Editing a nanobody against an acyltransferase

The target is 1-acyl-sn-glycerol-3-phosphate acyltransferase from Nitrospirota.

Target sequence: MQVMFRFLNRVNHLVCRVIFRLVSPPSPPLPEAGPVILVSNHVSFSDPLVLLATAGRPIRFLIAREIYERPRLRWVFRACNCIPLSRGTSDVGAVRAALSALRSGDVVGIFPEGGILKHREESGHLGVGYLALKTGAPIVPASISWDKPRPLTLLGTLLKPGKAVVRYGTPIVVEPDPRPGSEEILAMTRSVMDRIKDLERCSA

Starting nanobody, numbered sequentially along the chain: QVQLQESGGGLVQPGGSLRLSCAASGTIDSIGFLGWYRQAPGKERELVASILRRGTTLYAESVEGRFTISRDNVKNTLYLQMNSLKPEDTAMYYCRDLITDSWGQGTQVTVSS

In silico complex, binder last:
């Protein structure tokens, strides 16, 4: 599994350099060790590949279960240790997996504007606010932009050449709260989302 | 119902400093979830800094290291210390309650040579 991840990551790095002509900041964007909540805007199905190619650490993305279970791609998602997330109900397993990943010092990647997380970010247990307050893990915001609109299909967006720019923000130091209230989760979530919007404006 | 009143704006030369204040009245918890935002002419409001009840602070990239957010829970007052001011910092500065999504009327900061 670890050998397969290193192979996939090297292939992805080459693809992003050649196909996406990737541009990223010159310094390491994440703390070298310890837990990180990586939070990004989401404009394309290629966005996780671009983040993996620039972050300098493995990223465990929260991903929709129906995508995770695709037969042709399931081995890739398992090799990357992605966290499958079911829509529509409380997903205690996904919450536990995300918390466990952060306690183990992993990077957890979140696209808060993605479909299944959108209405949960304000006060939900899988939002960036809850995970950050519960664990004390620093939040690193990121912004992804592309030179032109991306295809709406998964395969199309993976194969179409373009130019990606990734910008990482300064890590947000979090004061942990083992029992965060809904008001604290809401305020953290709103503040982080506004920080991502600020970062998007710098990318323009 | 939260009421927010900003003060401390003015005209300052580049490199100068200002300290903004936001007096909050209303619910007991309002001071714990306040933030500073700004709006330059022709632009959308943008985050400047926020502070949460347990002391977590967030800053916009453009002000990191120059601005400091703080609060006084006894006076129910939020502060923004602005140092090394640049002409790009010229804007109307607003205090926002992150829970009720309430805004103050704003205080003008103008940085010009």
């Amino acid at each position: 599994m670890q050998v397969m991840f290193r192979f996939l990551n090297r292939v992805n790095h080459l693809v992003c350099r050649v196909i996406f002509r990737l541009v990223s900041p010159p310094s390491p964007p994440l703390p070298e060790a310890g837990p990180v909540i990586l939070v990004s805007n989401h404009v394309s199905f290629s966005d996780p590949l671009v983040l993996l190619a620039t972050a300098g650490r493995p990223i465990r993305f929260l991903i929709a279960r129906e995508i995770y279970e695709r037969p042709r791609l399931r081995w890739v998602f398992r090799a990357c240790n992605c966290i499958p997330l079911s829509r529509g109900t409380s997903d205690v397993g996904a919450v536990r997996a995300a918390l466990s990943a952060l306690r183990s010092g992993d990077v957890v990647g979140i696209f808060p504007e993605g479909g299944i997380l959108k209405h949960r970010e304000e006060s939900g247990h899988l939002g960036v606010g809850y995970l950050a307050l519960k664990t004390g893990a620093p939040i690193v915001p990121a912004s992804i932009s592309w030179d032109k609109p991306r295809p709406l299909t998964l395969l199309g967006t993976l194969l179409k050449p373009g130019k990606a720019v990734v910008r990482y923000g300064t890590p947000i130091v979090v004061e942990p709260d083992p029992r965060p209230g809904s008001e604290e989760i809401l305020a953290m979530t709103r503040s982080v989302m506004d920080r991502i919007k600020d970062l998007e404006r710098c990318s323009a | 119902q939260v009421q927010l009143q900003e003060s401390g704006g003015g005209l300052v030369q580049p490199g100068g400093s200002l300290r903004l204040s936001c007096a909050a009245s209303g619910t007991i918890d309002s001071i714990g979830f306040l933030g500073w935002y700004r709006q330059a002419p022709g632009k959308e409001r943008e985050l400047v800094a926020s502070i949460l009840r347990r002391g977590t602070t967030l800053y916009a990239e453009s002000v990191e290291g120059r601005f400091t957010i703080s609060r006084d829970n006894v006076k129910n007052t939020l502060y923004l210390q602005m140092n090394s001011l640049k002409p790009e910092d010229t804007a109307m500065y607003y205090c926002r309650d992150l829970i009720t999504d309430s805004w103050g009327q704003g205080t003008q900061v103008t940085v010009s040579s």

The structures here are computed, and every effect on binding is a prediction drawn from them rather than a measurement.

Problem: Might the nanobody's Leu58Lys mutant be expected to bind more poorly than the starting design, our first baseline?

Solution: Yes, far poorer binding is expected, so the edit is dropped. Leu58, in the binder's CDR2 loop, rests against target Ile172, Ser191 and Val192. With lysine, no reliable binding arrangement emerges, probably because burying a charge in this largely nonpolar patch is costly.

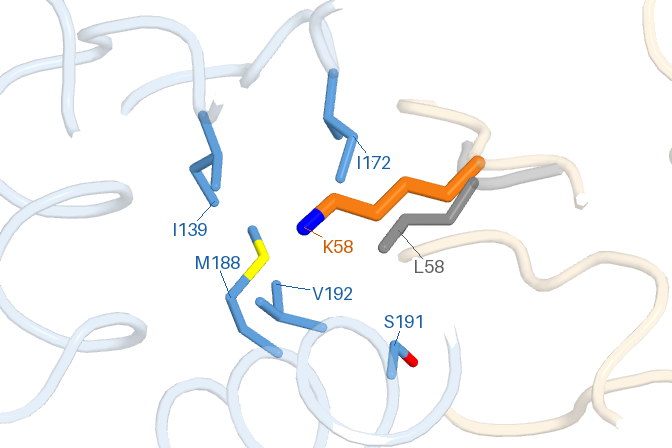
Leu58Lys, with the old side chain in gray, the new in orange, and target residues including Ile172, Ser191 and Val192 in blue. Only one of the repeated predictions is pictured each time, with dashes for its possible hydrogen bonds; the description keeps to bonds found in a majority of the models.

Problem: Is Ile99Phe likely to harm binding?

Solution: Yes, it is likely very harmful, and the baseline stays. Ile99 in CDR3 lies against target Glu183, whereas the mutant cannot be placed with confidence. The larger ring may be hard to accommodate in this version of the binder.

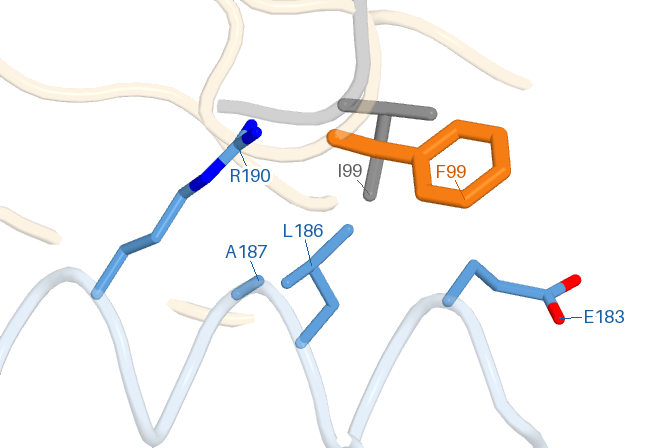
Ile99Phe beside target Glu183, Leu186, Ala187 and Arg190.

Problem: Does Arg96Lys give the target a stronger partner than the baseline?

Solution: No, a weaker one is predicted, so Arg96 stays. This CDR3 arginine forms a salt bridge with target Asp194, despite the nearby positive charge of target Arg190. Lysine keeps the charge but holds no steady contact, suggesting that arginine's reach and forked tip matter.

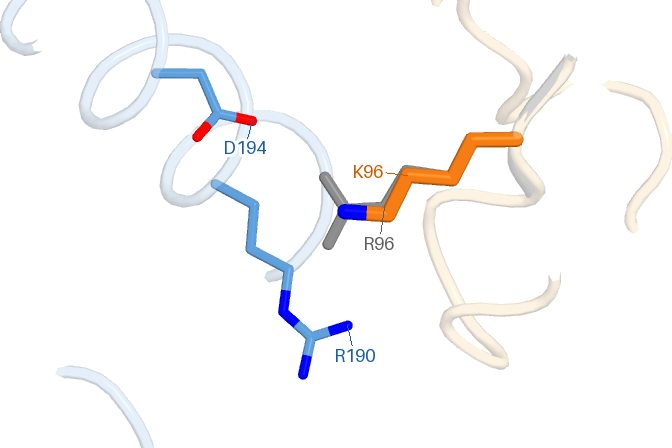
Arg96Lys with target Arg190 and Asp194.

Problem: Might a mutant combining Arg54Gly, Leu58Gln, Tyr59Gln and Asp101Trp bind more poorly?

Solution: Yes, much poorer binding is expected, and none is kept. In the baseline's CDR2, Arg54 hydrogen-bonds to the backbone of target Pro176, Leu58 covers target Ile172 and Val192, and the Tyr59 backbone bonds to target Arg195. Asp101 in CDR3 only grazes target Arg190. The mutant has no dependable placement. Losing a nonpolar side chain at 58 could contribute, but the four effects cannot be separated.

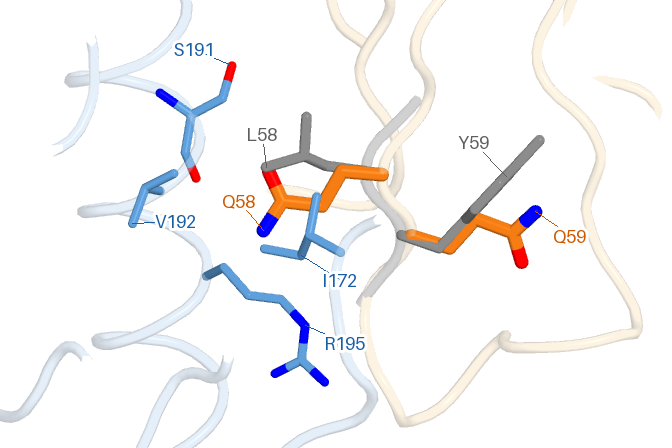
Leu58Gln and Tyr59Gln near target Ile172, Ser191, Val192 and Arg195.

Problem: Are Phe33Met, Ser50Gln, Arg54Asn and Asp101Trp together likely to harm binding?

Solution: Yes, they are likely very harmful, and all are dropped. Phe33 in CDR1 lies across target Glu183, Glu184 and Ala187, while Ser50 in CDR2 hydrogen-bonds to target Ser191. No convincing complex forms once they change along with Arg54 and Asp101. Loss of the ring or crowding by glutamine is plausible, though neither is tested alone.

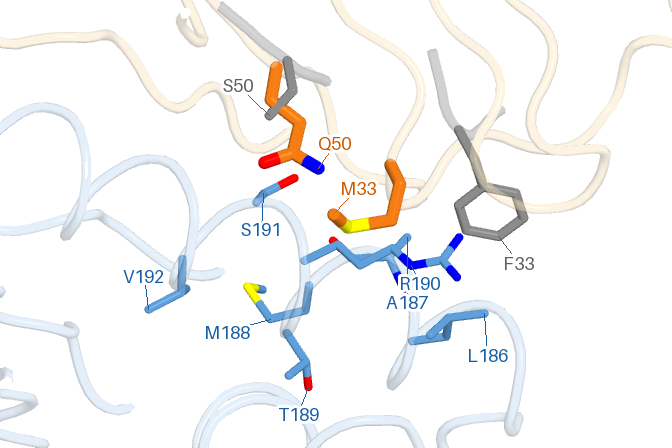
Phe33Met and Ser50Gln along the target stretch from Leu186 to Val192.

Problem: Do Leu34Met, Arg53Gly, Leu58Ile and Ile99Leu give the target a stronger partner?

Solution: Yes, a stronger one is predicted, and this mutant becomes the baseline. Binder position 34 in CDR1 has no steady contact before or after. Gly53 in CDR2 gives up a salt bridge to target Glu183 and just brushes Glu184, while the binder's Arg54 gains a backbone hydrogen bond to that same Glu184. Ile58 keeps target Ile172 and Ser191 and trades Val192 for Arg195, and Leu99 still meets target Glu183. Glycine may let the loop settle differently, but the gain belongs to the set.

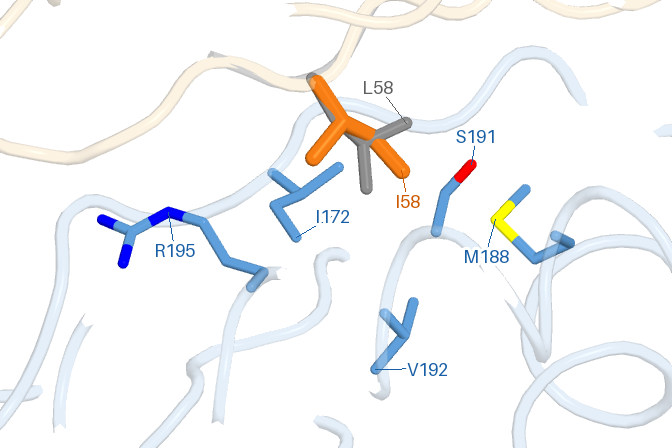
Leu58Ile among target Ile172, Ser191, Val192 and Arg195.

Problem: Might Asp29Asn be expected to weaken binding relative to this new baseline?

Solution: No; predicted binding is similar, and Asp29 stays. Neither side chain at this CDR1 position steadily touches the target, which probably explains why removing the charge matters little.

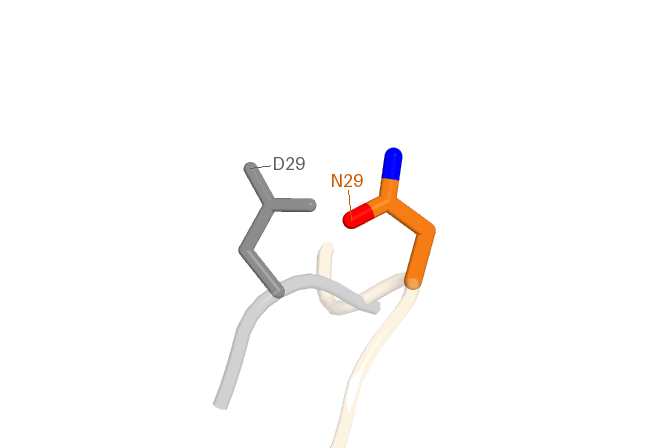
Asp29Asn, with no target residue near enough to draw.

Problem: Is Ile58Val likely to be harmful?

Solution: No, it is likely neutral, and the baseline is unchanged. Valine meets target Ile172, Ser191 and Arg195 just as isoleucine does. The patch seems to accept a smaller branched side chain that remains nonpolar.

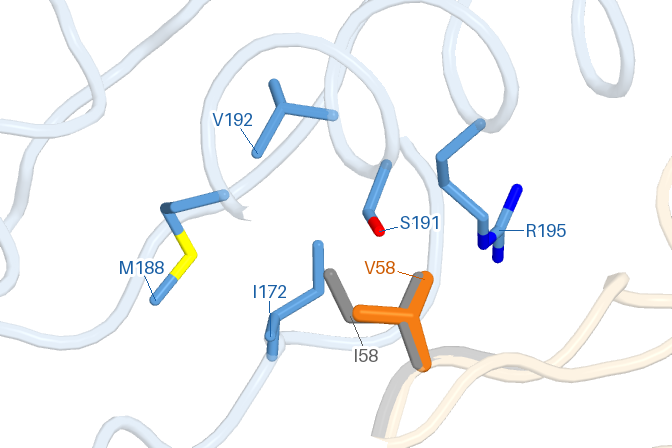
Ile58Val against target Ile172, Ser191 and Arg195.

Problem: Does Leu99Phe make the nanobody a stronger partner?

Solution: No, an equivalent one is predicted, so Leu99 stays. Phe99 keeps the contact with target Glu183 and adds a backbone hydrogen bond to target Arg190. Binder Arg54 and Asp101 gain contacts with target Glu175 and Arg190, respectively, but hydrogen bonds from binder Arg54 to target Glu184 and binder Glu61 to target Thr170 disappear. These changes may cancel. Since phenylalanine fares badly here in the starting design, its effect apparently depends on the rest of the binder.

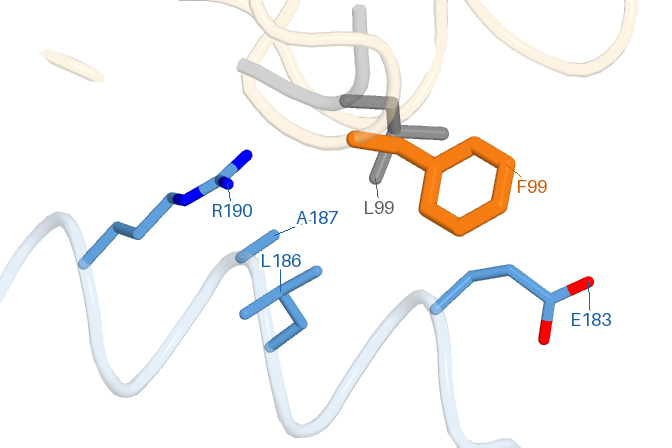
Leu99Phe beside target Glu183, Leu186, Ala187 and Arg190.

Problem: Might the Leu52Lys mutant bind more poorly?

Solution: Yes, far poorer binding is expected, and the edit is discarded. Leu52 in CDR2 nestles against Ala187 and Met188 on the target helix, while the lysine mutant finds no reliable fit. As at binder position 58, a charge probably suits the nonpolar surface badly.

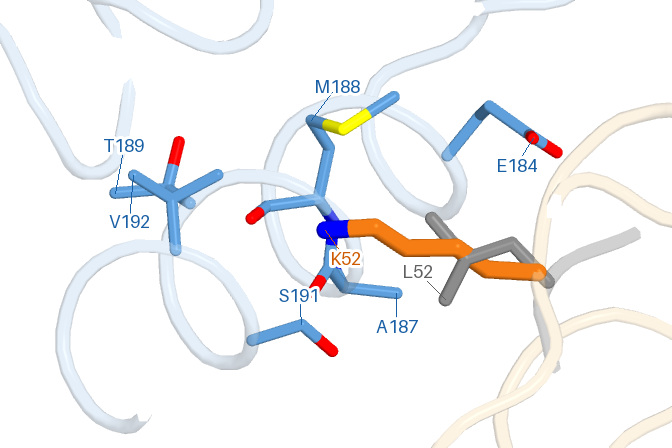
Leu52Lys near target Ala187, Met188 and Ser191.

Problem: Is the combination of Leu52Met, Thr56Trp, Tyr59Gln and Leu99Gln likely to harm binding?

Solution: Yes, severe harm is predicted, and the baseline stands. Thr56 in CDR2 hydrogen-bonds to the backbone of target Glu175 and touches Met188; the other three binder residues meet target Ala187, Met188, Arg195 and Glu183. The mutant's placement is too uncertain to assign contacts. Tryptophan may be too bulky for threonine's spot, but any of the edits could contribute.

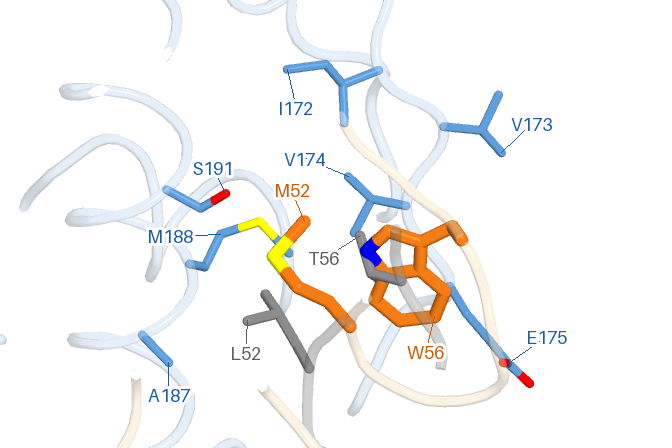
Thr56Trp and Leu52Met with target Val173, Glu175, Ala187 and Met188.

Problem: Does Gly53Arg, which restores the starting residue, give the target a stronger partner?

Solution: No, a weaker one is predicted, so Gly53 stays. Where glycine only skims target Glu184, arginine recovers the salt bridge to target Glu183, but binder Arg54 loses its backbone hydrogen bond to Glu184. This isolates a benefit of glycine and suggests that the loop shape it permits is worth more than the charge pair.

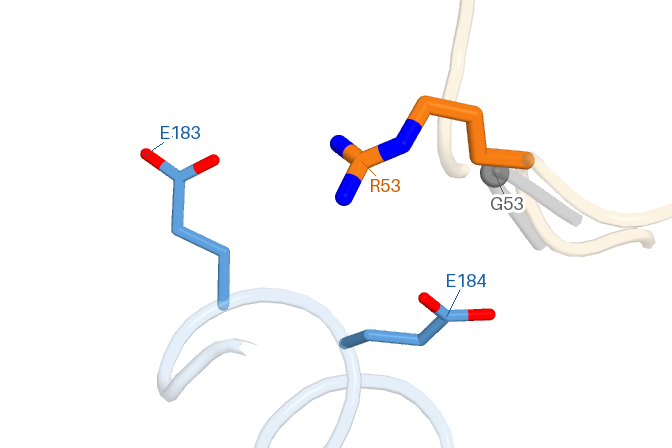
Gly53Arg next to target Glu183 and Glu184.

Problem: Might the Gly32Arg mutant be expected to bind more poorly?

Solution: No; it is expected to bind better and becomes the baseline. Gly32 in CDR1 has no steady contact, whereas arginine lightly touches target Glu184, and binder Gly53 gains a backbone hydrogen bond to that glutamate. A positive charge plausibly suits this acidic end of the helix.

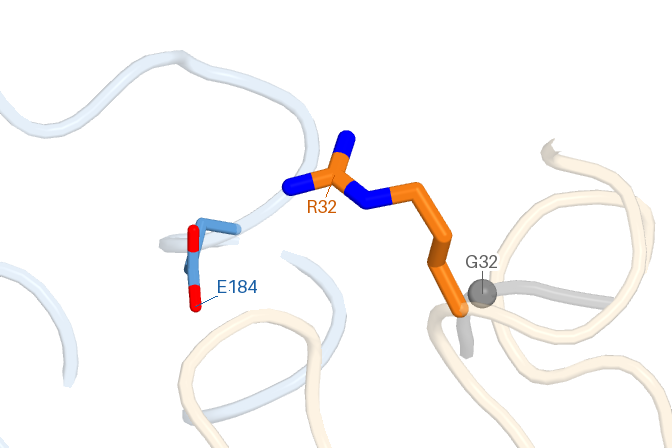
Gly32Arg with target Glu184.

Problem: Are Ser50Lys, Arg54Glu, Leu98Thr and Leu99Ile together likely to be harmful?

Solution: Yes, they are likely very harmful, and none carries forward. In the baseline, Ser50 hydrogen-bonds to target Ser191, the backbones of Arg54 and CDR3's Leu98 bond to target Glu184 and Arg190, respectively, and Leu99 touches target Glu183. The mutant yields no trustworthy complex. Glu54 may be repelled by the target's acidic residues and Lys50 may not fit, but the cause is unresolved.

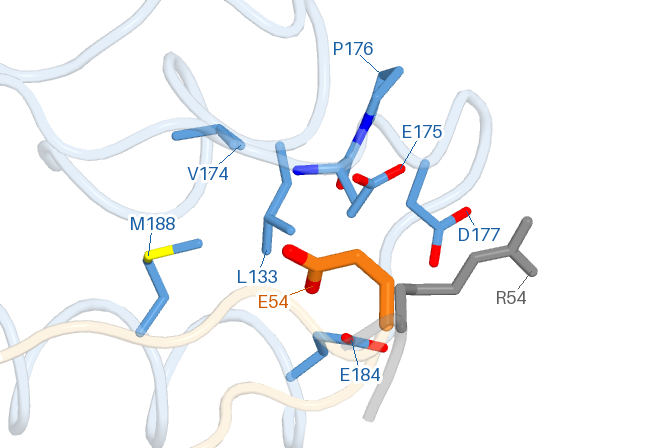
Arg54Glu near target Glu175, Asp177 and Glu184.

Problem: With Arg32 now present, does Asp29Asn give the target a stronger partner?

Solution: No, an equivalent one is again predicted, and the edit is left out. Binder position 29 still makes no lasting contact with either side chain.

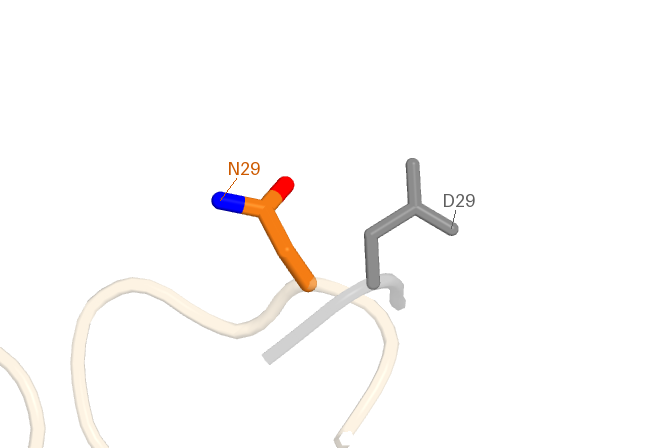
Asp29Asn, with no target residue within drawing range.

Problem: Might the Gly55Arg mutant bind more poorly?

Solution: No; better binding is expected, and the edit is kept. Both residues at this CDR2 position only graze target Glu175. Elsewhere, binder Leu52 shifts from target Ala187 to Ser191, binder Thr56 gains a hydrogen bond to the backbone of target Val173, and binder Glu61 reaches target Cys202. Binder Phe33 leaves target Glu183, and binder Glu46 no longer sits near the like charge of target Asp198. The direct contact does not explain the gain; a small repositioning or longer-range attraction might.

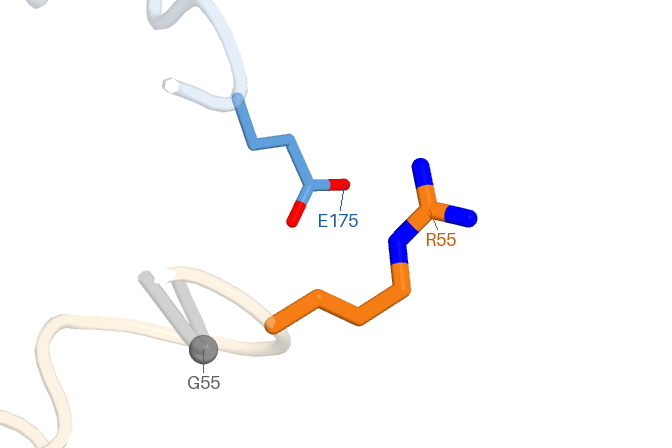
Gly55Arg with target Glu175.

This mutant is the best design overall and is predicted to bind far better than the start. It carries Gly32Arg, Leu34Met, Arg53Gly, Gly55Arg, Leu58Ile and Ile99Leu.

Final sequence: QVQLQESGGGLVQPGGSLRLSCAASGTIDSIRFMGWYRQAPGKERELVASILGRRTTIYAESVEGRFTISRDNVKNTLYLQMNSLKPEDTAMYYCRDLLTDSWGQGTQVTVSS

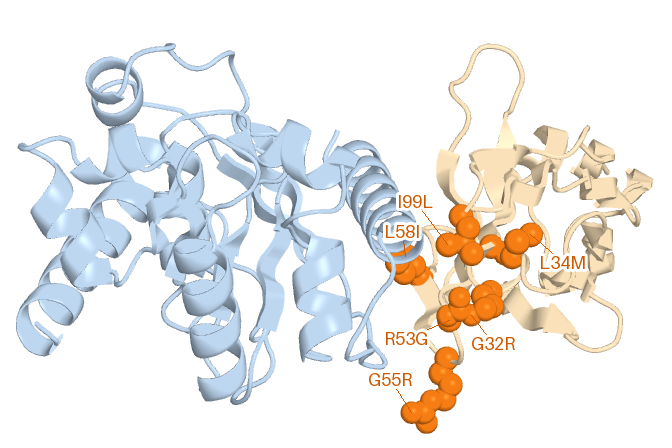
The final complex, with the target in pale blue, the binder in pale orange and side chains that differ from the start as orange spheres.

The predictions favor a binder that covers the target's helical stretch from Glu183 to Cys202 and the adjoining loop around Ile172. At the center of the confidently modeled final interface are nonpolar side chains: binder Phe33 against target Ala187, Leu52 against target Met188, and Ile58, for which valine also serves, against target Ile172. Small, polar Ser50 and Thr56 on the binder supply hydrogen bonds alongside them.

Near the target's acidic residues, the predictions favor arginine at binder positions 32 and 55 but glycine at 53. In the final model, binder Arg32 pairs with target Glu184 and binder Arg54 with target Glu175, while binder Leu99 rests on target Glu183 and Glu184. Further along, target Asp194 meets the binder's framework residues Tyr37 and Leu47, as well as Arg96, which is preferred to lysine. Binder Glu61 and Asp101 pair with target Arg195 and Arg190, respectively.

The predictions argue against lysine at binder positions 52 and 58, and against changing the size or polarity of several contact residues at once. They also caution against judging an edit by an added salt bridge alone, since it can cost a neighbor its hydrogen bond.